A tyrosine exposed on a helix marked the middle of the site on bacterial p-cresol methylhydroxylase, with histidines, arginines and acidic residues around it. An 80-residue minibinder was set against this surface and mutated, and each variant was compared with the best design up to that point, the current lead. Every structure and outcome here came from computation, and none was measured in the laboratory.

Target sequence: MKSAIRTTIAMAALLGAALPAAGAEPEGKEVFDRYCIHCHGPGNETPGTLQLARTRGKELALLTERTDLAPEYIRHVVRHGLRSMPAFVPSELTDAHLEALVRYLTAGR

Starting binder: GEKIEDLFDLSDSDLYDKLYEILKVAKEKYPKEKVVSSFLEIKQEDFSDEGKKLARELFKEIVKNPENREIRKEILKLLQ

The predicted pose of the binder on its target:
């Protein structure tokens, strides 16, 4: 009887400590790396970054360093596409992934 | 009373073009205003009905924000 109570308390404490915060929500960087980086990565080798360099200048070319994009605009472009950039449907890139991506691209800026 | 955000019909290409020119100047003065920058991106790149719908929503956000008082003054001149 007495040892069963102590074992229950110890197991509850261990379960509480084992809850990973990282598993509760997708990391925006992971979403970016999966869906965006191949066109919007750093350097002069990815077609999205190159296109933005041509049309907006080098200061606005790297998407992860932009500070001038509203969250609503990011959602719009991801869901509807823009010129040669494809749209991403929710079955491919979920609403939760989209919000994580938006937070990542607008963090602290 | 009528609100400035309700008086602009962005399907009117003349008004949309005039707003673009005002906000282009505003972006030069306030380059970190994300909503202004995003409006300009849509006007330049997205000619679809979905783009115009978003442009209208961003316009409302610009004029409702009390920090955009100077931009609001320039927009009001179009109504006169």
């Amino acid at each position: 009887m007495k040892s069963a109570i102590r074992t229950t308390i110890a197991m509850a404490a261990l379960l509480g400590a084992a809850l990973p915060a990282a598993g509760a929500e997708p990391e925006g960087k992971e979403v970016f790396d999966r869906y965006c980086i191949h066109c919007h990565g750093p350097g002069n080798e990815t077609p999205g970054t190159l296109q933005l360099a041509r049309t907006r200048g080098k200061e606005l070319a790297l998407l992860t360093e932009r500070t001038d994009l509203a969250p609503e605009y990011i959602r719009h472009v991801v869901r509807h596409g823009l010129r040669s950039m494809p749209a991403f449907v929710p079955s491919e890139l979920t609403d939760a992934h989209l919000e994580a991506l938006v937070r990542y691209l607008t963090a602290g800026r | 009373g009528e609100k400035i955000e309700d008086l602009f019909d962005l399907s009117d290409s003349d008004l949309y073009d005039k707003l673009y020119e005002i906000l282009k100047v505003a972006k030069e003065k306030y380059p970190k205003e994300k909503v202004v920058s995003s409006f300009l991106e849509i006007k330049q790149e997205d000619f679809s009905d979905e783009g115009k719908k978003l442009a209208r929503e961003l316009f409302k956000e610009i004029v409702k924000n009390p920090e955009n008082r100077e931009i609001r003054k320039e927009i009001l001149k179009l109504l006169q």

The starting binder approached mainly with its third and fourth helices. The third lay along the target loop from Thr67 to Ala70 and reached target Arg56 and Arg66. The fourth faced the target helix bearing Glu72, Tyr73 and His76.

The Glu50Leu variant was predicted to bind less avidly than the starting design. Glu50, in the binder's fourth helix, had only grazed target His76 and His80, and with leucine the binder could not be placed reliably. So faint a contact did not explain the loss.

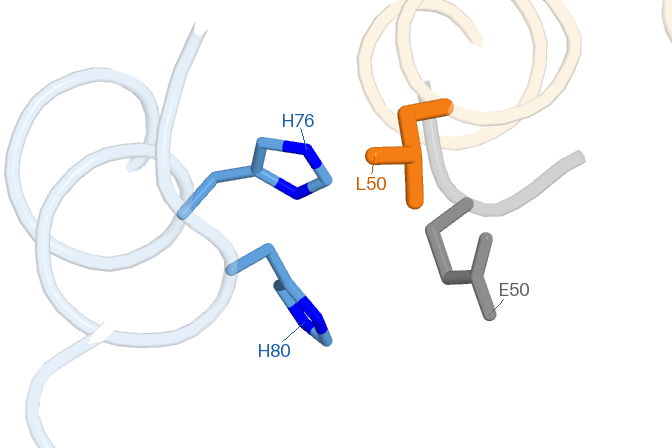
Glu50Leu beside target His76 and His80, with the old side chain gray, the new one orange and target residues blue. The close-ups each come from a single predicted structure, whose polar contacts are dashed; the discussion ignores those that don't recur across predictions.

Ser37Asn was expected to leave the strength of the complex about the same. Ser37, in the binder's third helix, had rested against target Asp68. Asparagine is also polar and fairly compact, which may have made it tolerable, although the variant's position on the target was uncertain. The starting design remained the current lead.

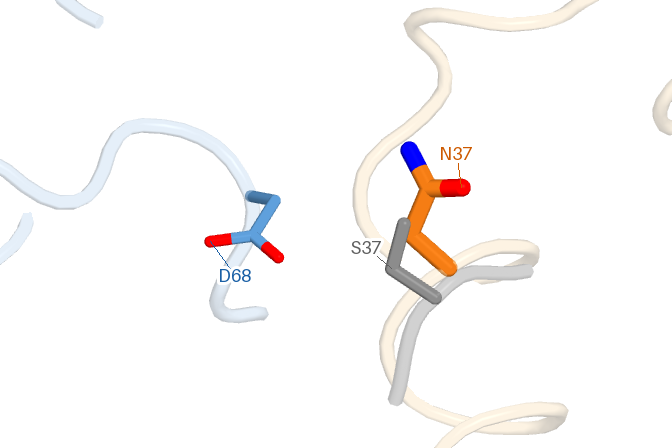
Ser37Asn next to target Asp68.

The Glu41Phe variant looked like a worse binder in the prediction. Glu41, also in the third helix, had lain against target Tyr73 and formed salt bridges with target Arg56 and Arg66. Phenylalanine gave no dependable pose. Its uncharged ring could not replace those ionic pairs, which probably mattered more than the relief of repulsion from nearby target Asp68.

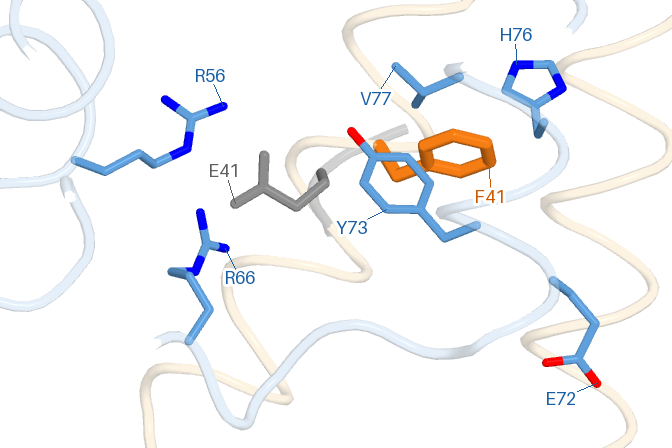
Glu41Phe laid onto the earlier pose, with target Arg56, Arg66 and Tyr73.

With Gly51Tyr, predicted binding went down. This glycine in the binder's fourth helix had just brushed target His76, and the tyrosine variant found no settled placement. There may have been too little room for a ring where the two helices met.

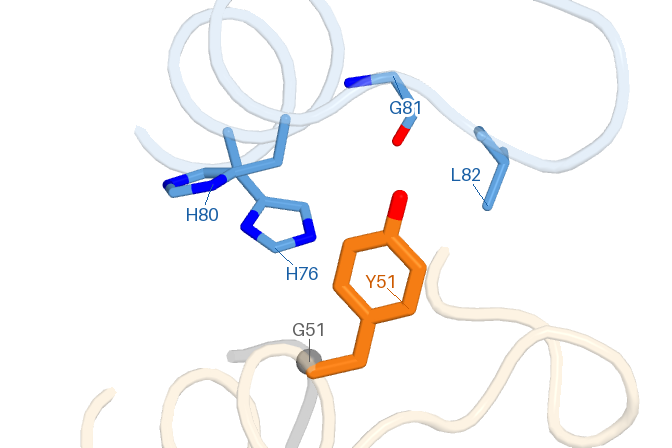
Gly51Tyr laid onto the earlier pose, near target His76, His80 and Leu82.

For Lys32Leu/Ser38Ile, the computed verdict was a loss. Binder Lys32 sat in a loop without lasting target contact, whereas Ser38, in the third helix, had hydrogen-bonded to the backbone of target Ala70 and touched Tyr73. The variant did not dock convincingly. Removing the serine hydroxyl was the more plausible cause, but the mutations were not tested separately.

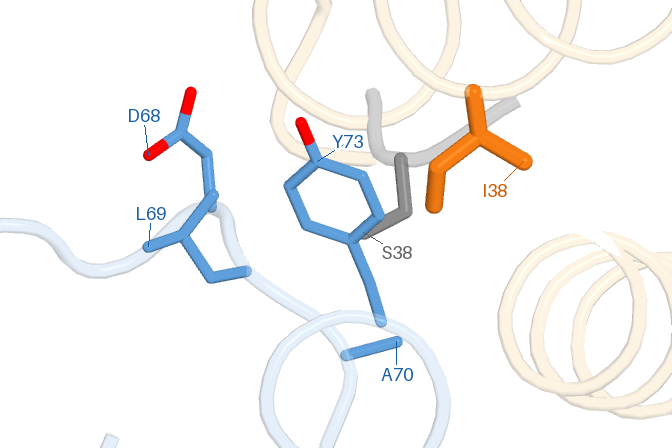
Ser38Ile laid onto the earlier pose, with target Ala70 and Tyr73.

The Phe47Asn/Leu54Ile variant was predicted to bind about as well as the current lead. Binder loop position 47 made no consistent contact with either side chain. In the fourth helix, Leu54 had packed against target Glu72, Tyr73 and His76, while isoleucine kept only His76. New hydrogen bonds from binder Ser37, Glu41 and Gln44 to target Asp68, Tyr73 and Arg56, respectively, may have offset the reduced packing. The pair was not kept.

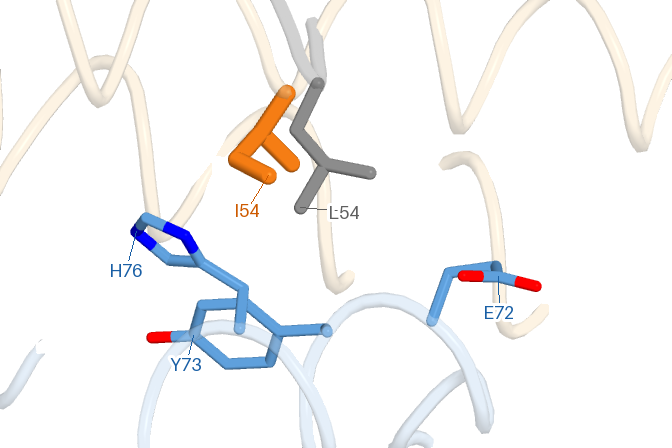
Leu54Ile facing target Glu72, Tyr73 and His76.

Ser37Arg was expected to weaken the complex. Arginine might have paired with target Asp68, which the serine had touched, but no trustworthy pose emerged. Since asparagine had been tolerated, the length or charge of arginine may have been the difficulty.

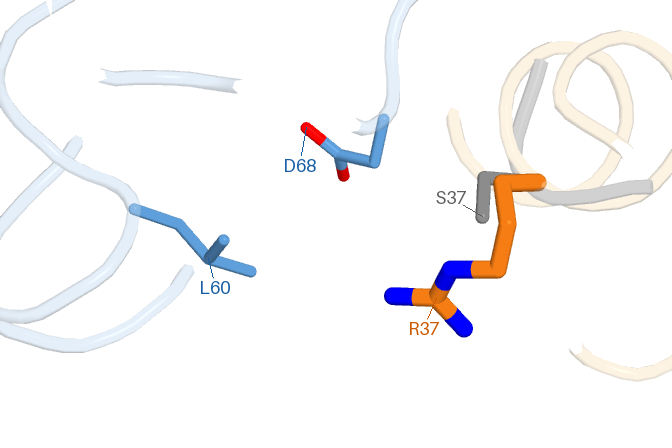
Ser37Arg with target Leu60 and Asp68.

Lys24Glu/Ser37Ala looked, by computation, like a poorer binder, and its placement was unresolved. Lys24, in the binder's second helix, had not engaged the target steadily, and alanine removed the hydroxyl beside target Asp68. Position 37 may have needed a modest polar group, although the charge reversal at position 24 could also have contributed.

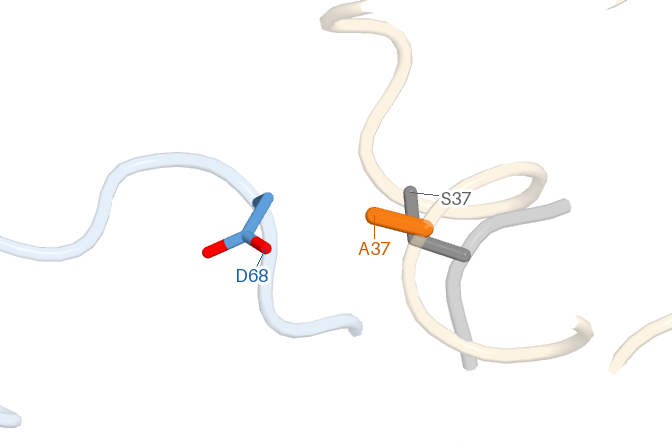
Ser37Ala beside target Asp68.

Lys34Asn lowered predicted binding. From the binder's third helix, Lys34 had stretched along target Thr67, Asp68, Leu69 and Ala70 and hydrogen-bonded to the backbone of target Arg109. Asparagine yielded no reliable complex, probably because it lacked the reach and positive charge that suited lysine to this loop.

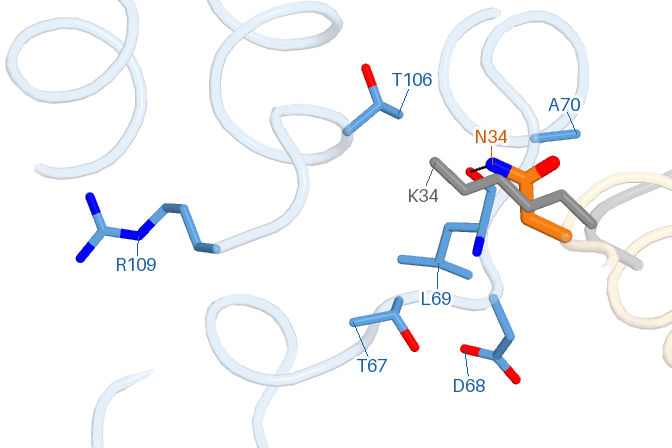
Lys34Asn with target Thr67 through Ala70 and Arg109.

Glu50Asp/Leu54His came out as a large predicted gain. Binder Asp50 gave up the glutamate's faint contacts with target His76 and His80. Binder His54 no longer touched target Glu72 and Tyr73 as leucine had, but hydrogen-bonded to His76 and packed against His76, His80 and Leu82. An imidazole offers both a flat face and polar nitrogens, which plausibly suited this partly polar patch.

Elsewhere, binder Gln44 gained packing and a hydrogen bond with target Arg56, and binder Glu45 hydrogen-bonded to target Thr55. Binder Lys34 lost touch with target Thr67, and binder Glu61 no longer had its charge close to target Glu72. The contacts pointed toward His54, but neither mutation was isolated. Both were carried forward in the new current lead.

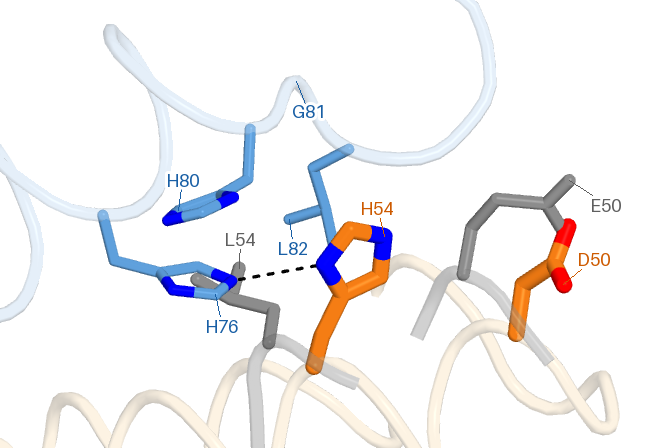
Leu54His and Glu50Asp, with the old binder laid onto the new pose, near target His76, His80 and Leu82.

The Lys34Val/Glu41Ala variant was predicted to bind far less avidly than this lead. Binder Lys34 had covered target Asp68 through Ala70, and Glu41 had bridged target Arg56 and Arg66. With short nonpolar side chains at both positions, no credible pose remained. Earlier single mutations at each had been unfavorable, so both may have contributed.

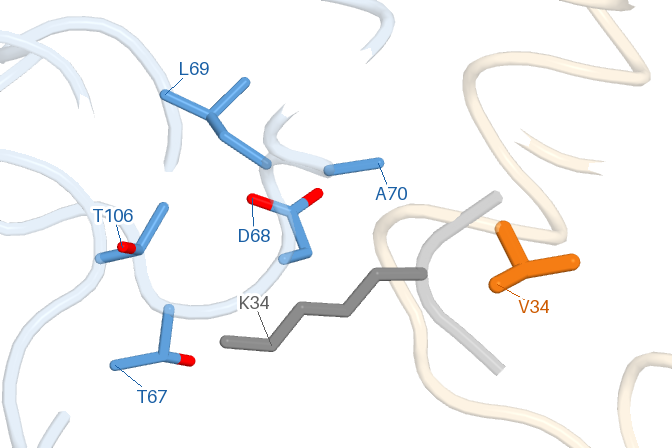
Lys34Val laid onto the earlier pose, along target Thr67 through Ala70.

Glu41Ser/Asn65Met was expected to give a weaker complex. Binder Ser41 hydrogen-bonded to target Arg66 and, through backbone, to Arg56, but the salt bridges were gone. In the loop after the binder's fourth helix, Met65 merely leaned on target Glu72, where asparagine had made a hydrogen bond. The binder shifted, bringing its Phe39 against target Glu72, Tyr73 and His76, while its Gln44 lost target Arg56 and its Glu45 lost the bond to target Thr55. The added packing apparently did not repay the polar losses.

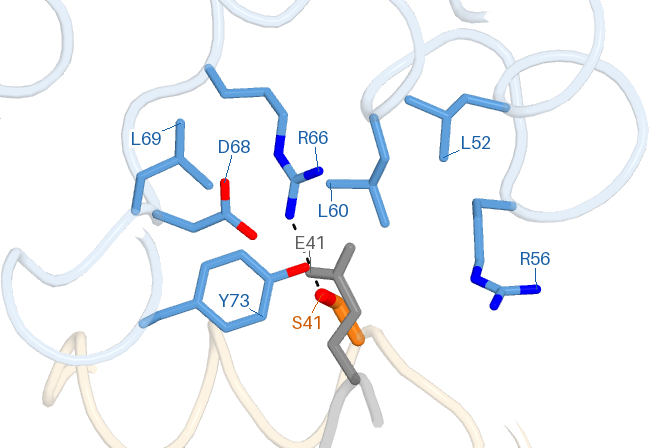
Glu41Ser with target Arg56, Arg66 and Tyr73.

Lys34Leu/Asn68Gln looked like a much worse binder in the model. Lys34 had lain along target Asp68 through Ala70, and the binder's own loop residue Asn68 had hydrogen-bonded to target Glu72. The variant could not be positioned with confidence, and this pairing did not reveal which mutation cost more.

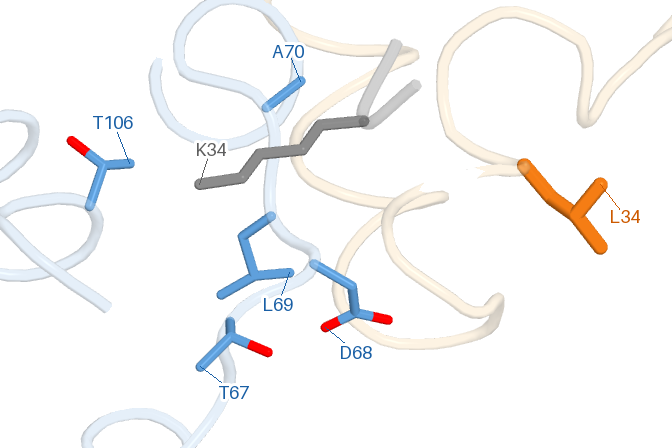
Lys34Leu laid onto the earlier pose, beside target Asp68, Leu69 and Ala70.

With Lys34Tyr/Glu57Met, predicted binding fell sharply and the pose became uncertain. Glu57, in the binder's fourth helix, had only skimmed target His76, so suspicion fell mainly on the loss of Lys34 from the target loop, without proof. Tyrosine had length, but lacked lysine's flexibility and charge.

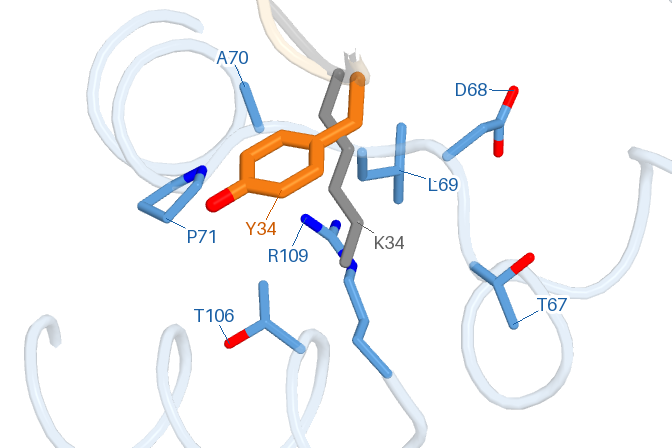
Lys34Tyr with target Thr67 through Pro71 and Arg109.

The computed verdict on Leu58Arg was a large loss. Leu58, in the binder's fourth helix, had nestled against target Glu72 and Tyr73, and arginine left no well-defined complex. Despite the neighboring acid, a long charged side chain probably fitted badly where compact hydrophobic packing had been.

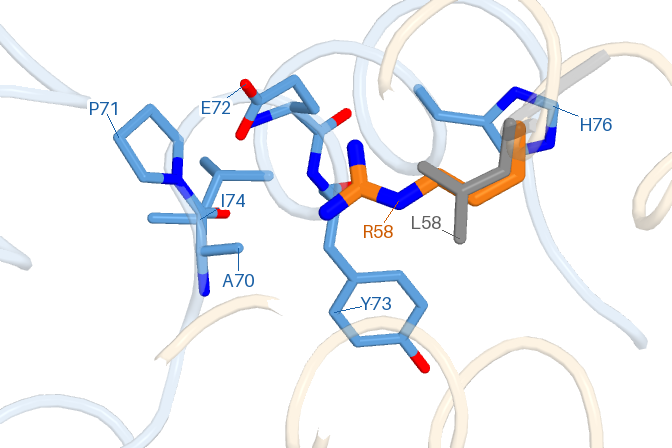
Leu58Arg laid onto the earlier pose, near target Glu72, Tyr73 and His76.

The Phe47Asn variant was predicted to bind more avidly than the current lead. The phenylalanine had made glancing contact with target Arg83, and asparagine made no persistent contact, so the interface offered no explanation. Asparagine may have suited the binder's loop better, although it had brought no net gain alongside Leu54Ile in the starting design. The mutation was kept, making this variant the current lead.

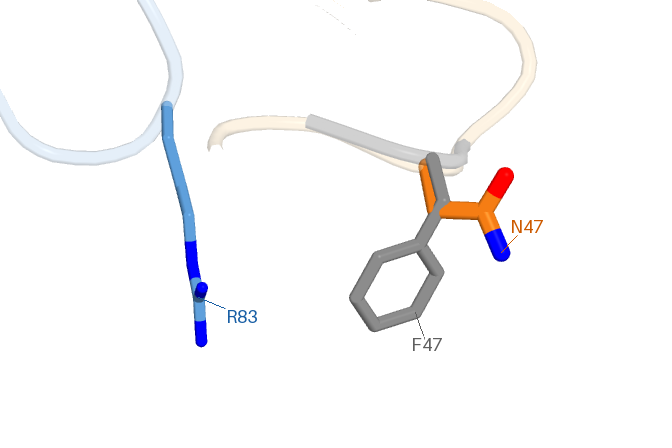
Phe47Asn near target Arg83.

Asn68Gln, now alone, was expected to weaken the complex greatly. Binder Asn68 had hydrogen-bonded to target Glu72, while glutamine held no stable contact. Binder Glu45 and Glu61 also lost their packing on target Thr55 and Glu72, respectively, though binder Ile42 gained target Tyr73. Both side chains end in an amide, so the extra methylene probably spoiled the geometry. This mutation might therefore have accounted for much of the earlier Lys34Leu/Asn68Gln loss.

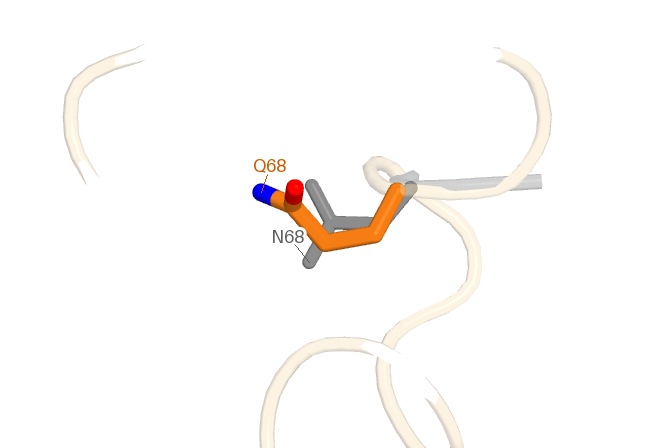
Asn68Gln with the old binder laid onto the new pose, and no target residue close enough to be drawn.

Ile42Leu looked like a worse binder computationally. Ile42, in the binder's third helix, had scarcely reached target Tyr73, whereas leucine packed against Tyr73 and Leu82. Binder Leu58 also gained target His76, while binder Gln44 lost its packing on target Arg56. The contacts did not readily explain the decline, a reminder that extra packing need not improve a prediction.

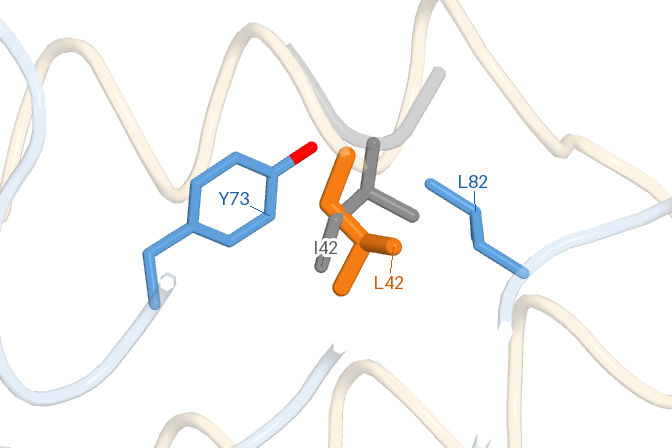
Ile42Leu with target Tyr73 and Leu82.

Glu41Tyr sent predicted binding far down. The tyrosine packed against target Arg56, Asp68, Leu69 and Tyr73 and hydrogen-bonded to Asp68, but it forfeited the salt bridges to Arg56 and Arg66. Binder Asp46 also lost contact with target Leu82. As with phenylalanine, alanine and serine, the missing negative charge was the likeliest cause.

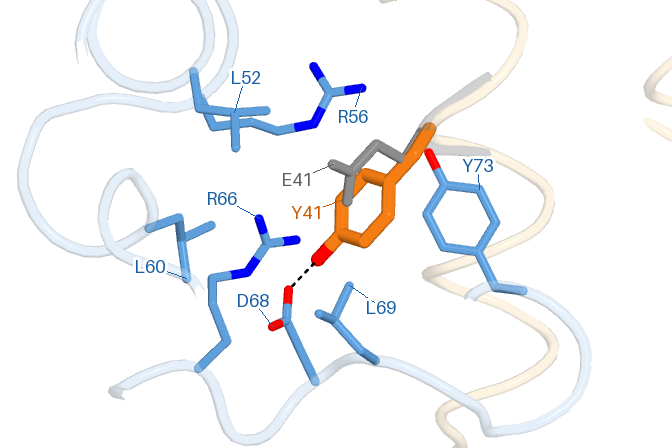
Glu41Tyr among target Arg56, Arg66, Asp68 and Tyr73.

The best design overall carried Phe47Asn/Glu50Asp/Leu54His. It was predicted to bind far better than the starting binder, with a confidently modelled interface.

Final binder: GEKIEDLFDLSDSDLYDKLYEILKVAKEKYPKEKVVSSFLEIKQEDNSDDGKKHARELFKEIVKNPENREIRKEILKLLQ

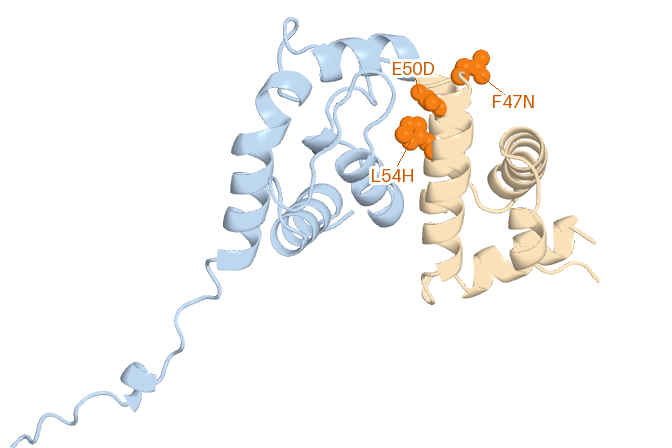
The final complex, with the target pale blue, the binder pale orange and side chains that differ from the start as orange spheres.

The predictions favored a binder that met this target with precisely placed polar groups. Along the third helix, that meant a long, positive Lys34 over the target's Asp68 to Ala70 loop, small polar residues at 37 and 38 to bond with that loop's backbone, and a negative Glu41 to pair with target Arg56 and Arg66. On the fourth helix, they favored His54, introduced together with Asp50, against target His76, His80 and Leu82, and hydrophobic Leu58 against target Glu72 and Tyr73. In the binder's loops, Asn65 and Asn68 hydrogen-bonded to target Glu72, and Asn47 was preferred in the improved design for reasons the contacts left open.

The predictions argued against neutralizing binder position 41, replacing Lys34, placing arginine at 37 or 58, putting a bulky ring at 51, or lengthening Asn68. Leucine at 42 or 50 was also disfavored, and added packing did not make up for lost salt bridges.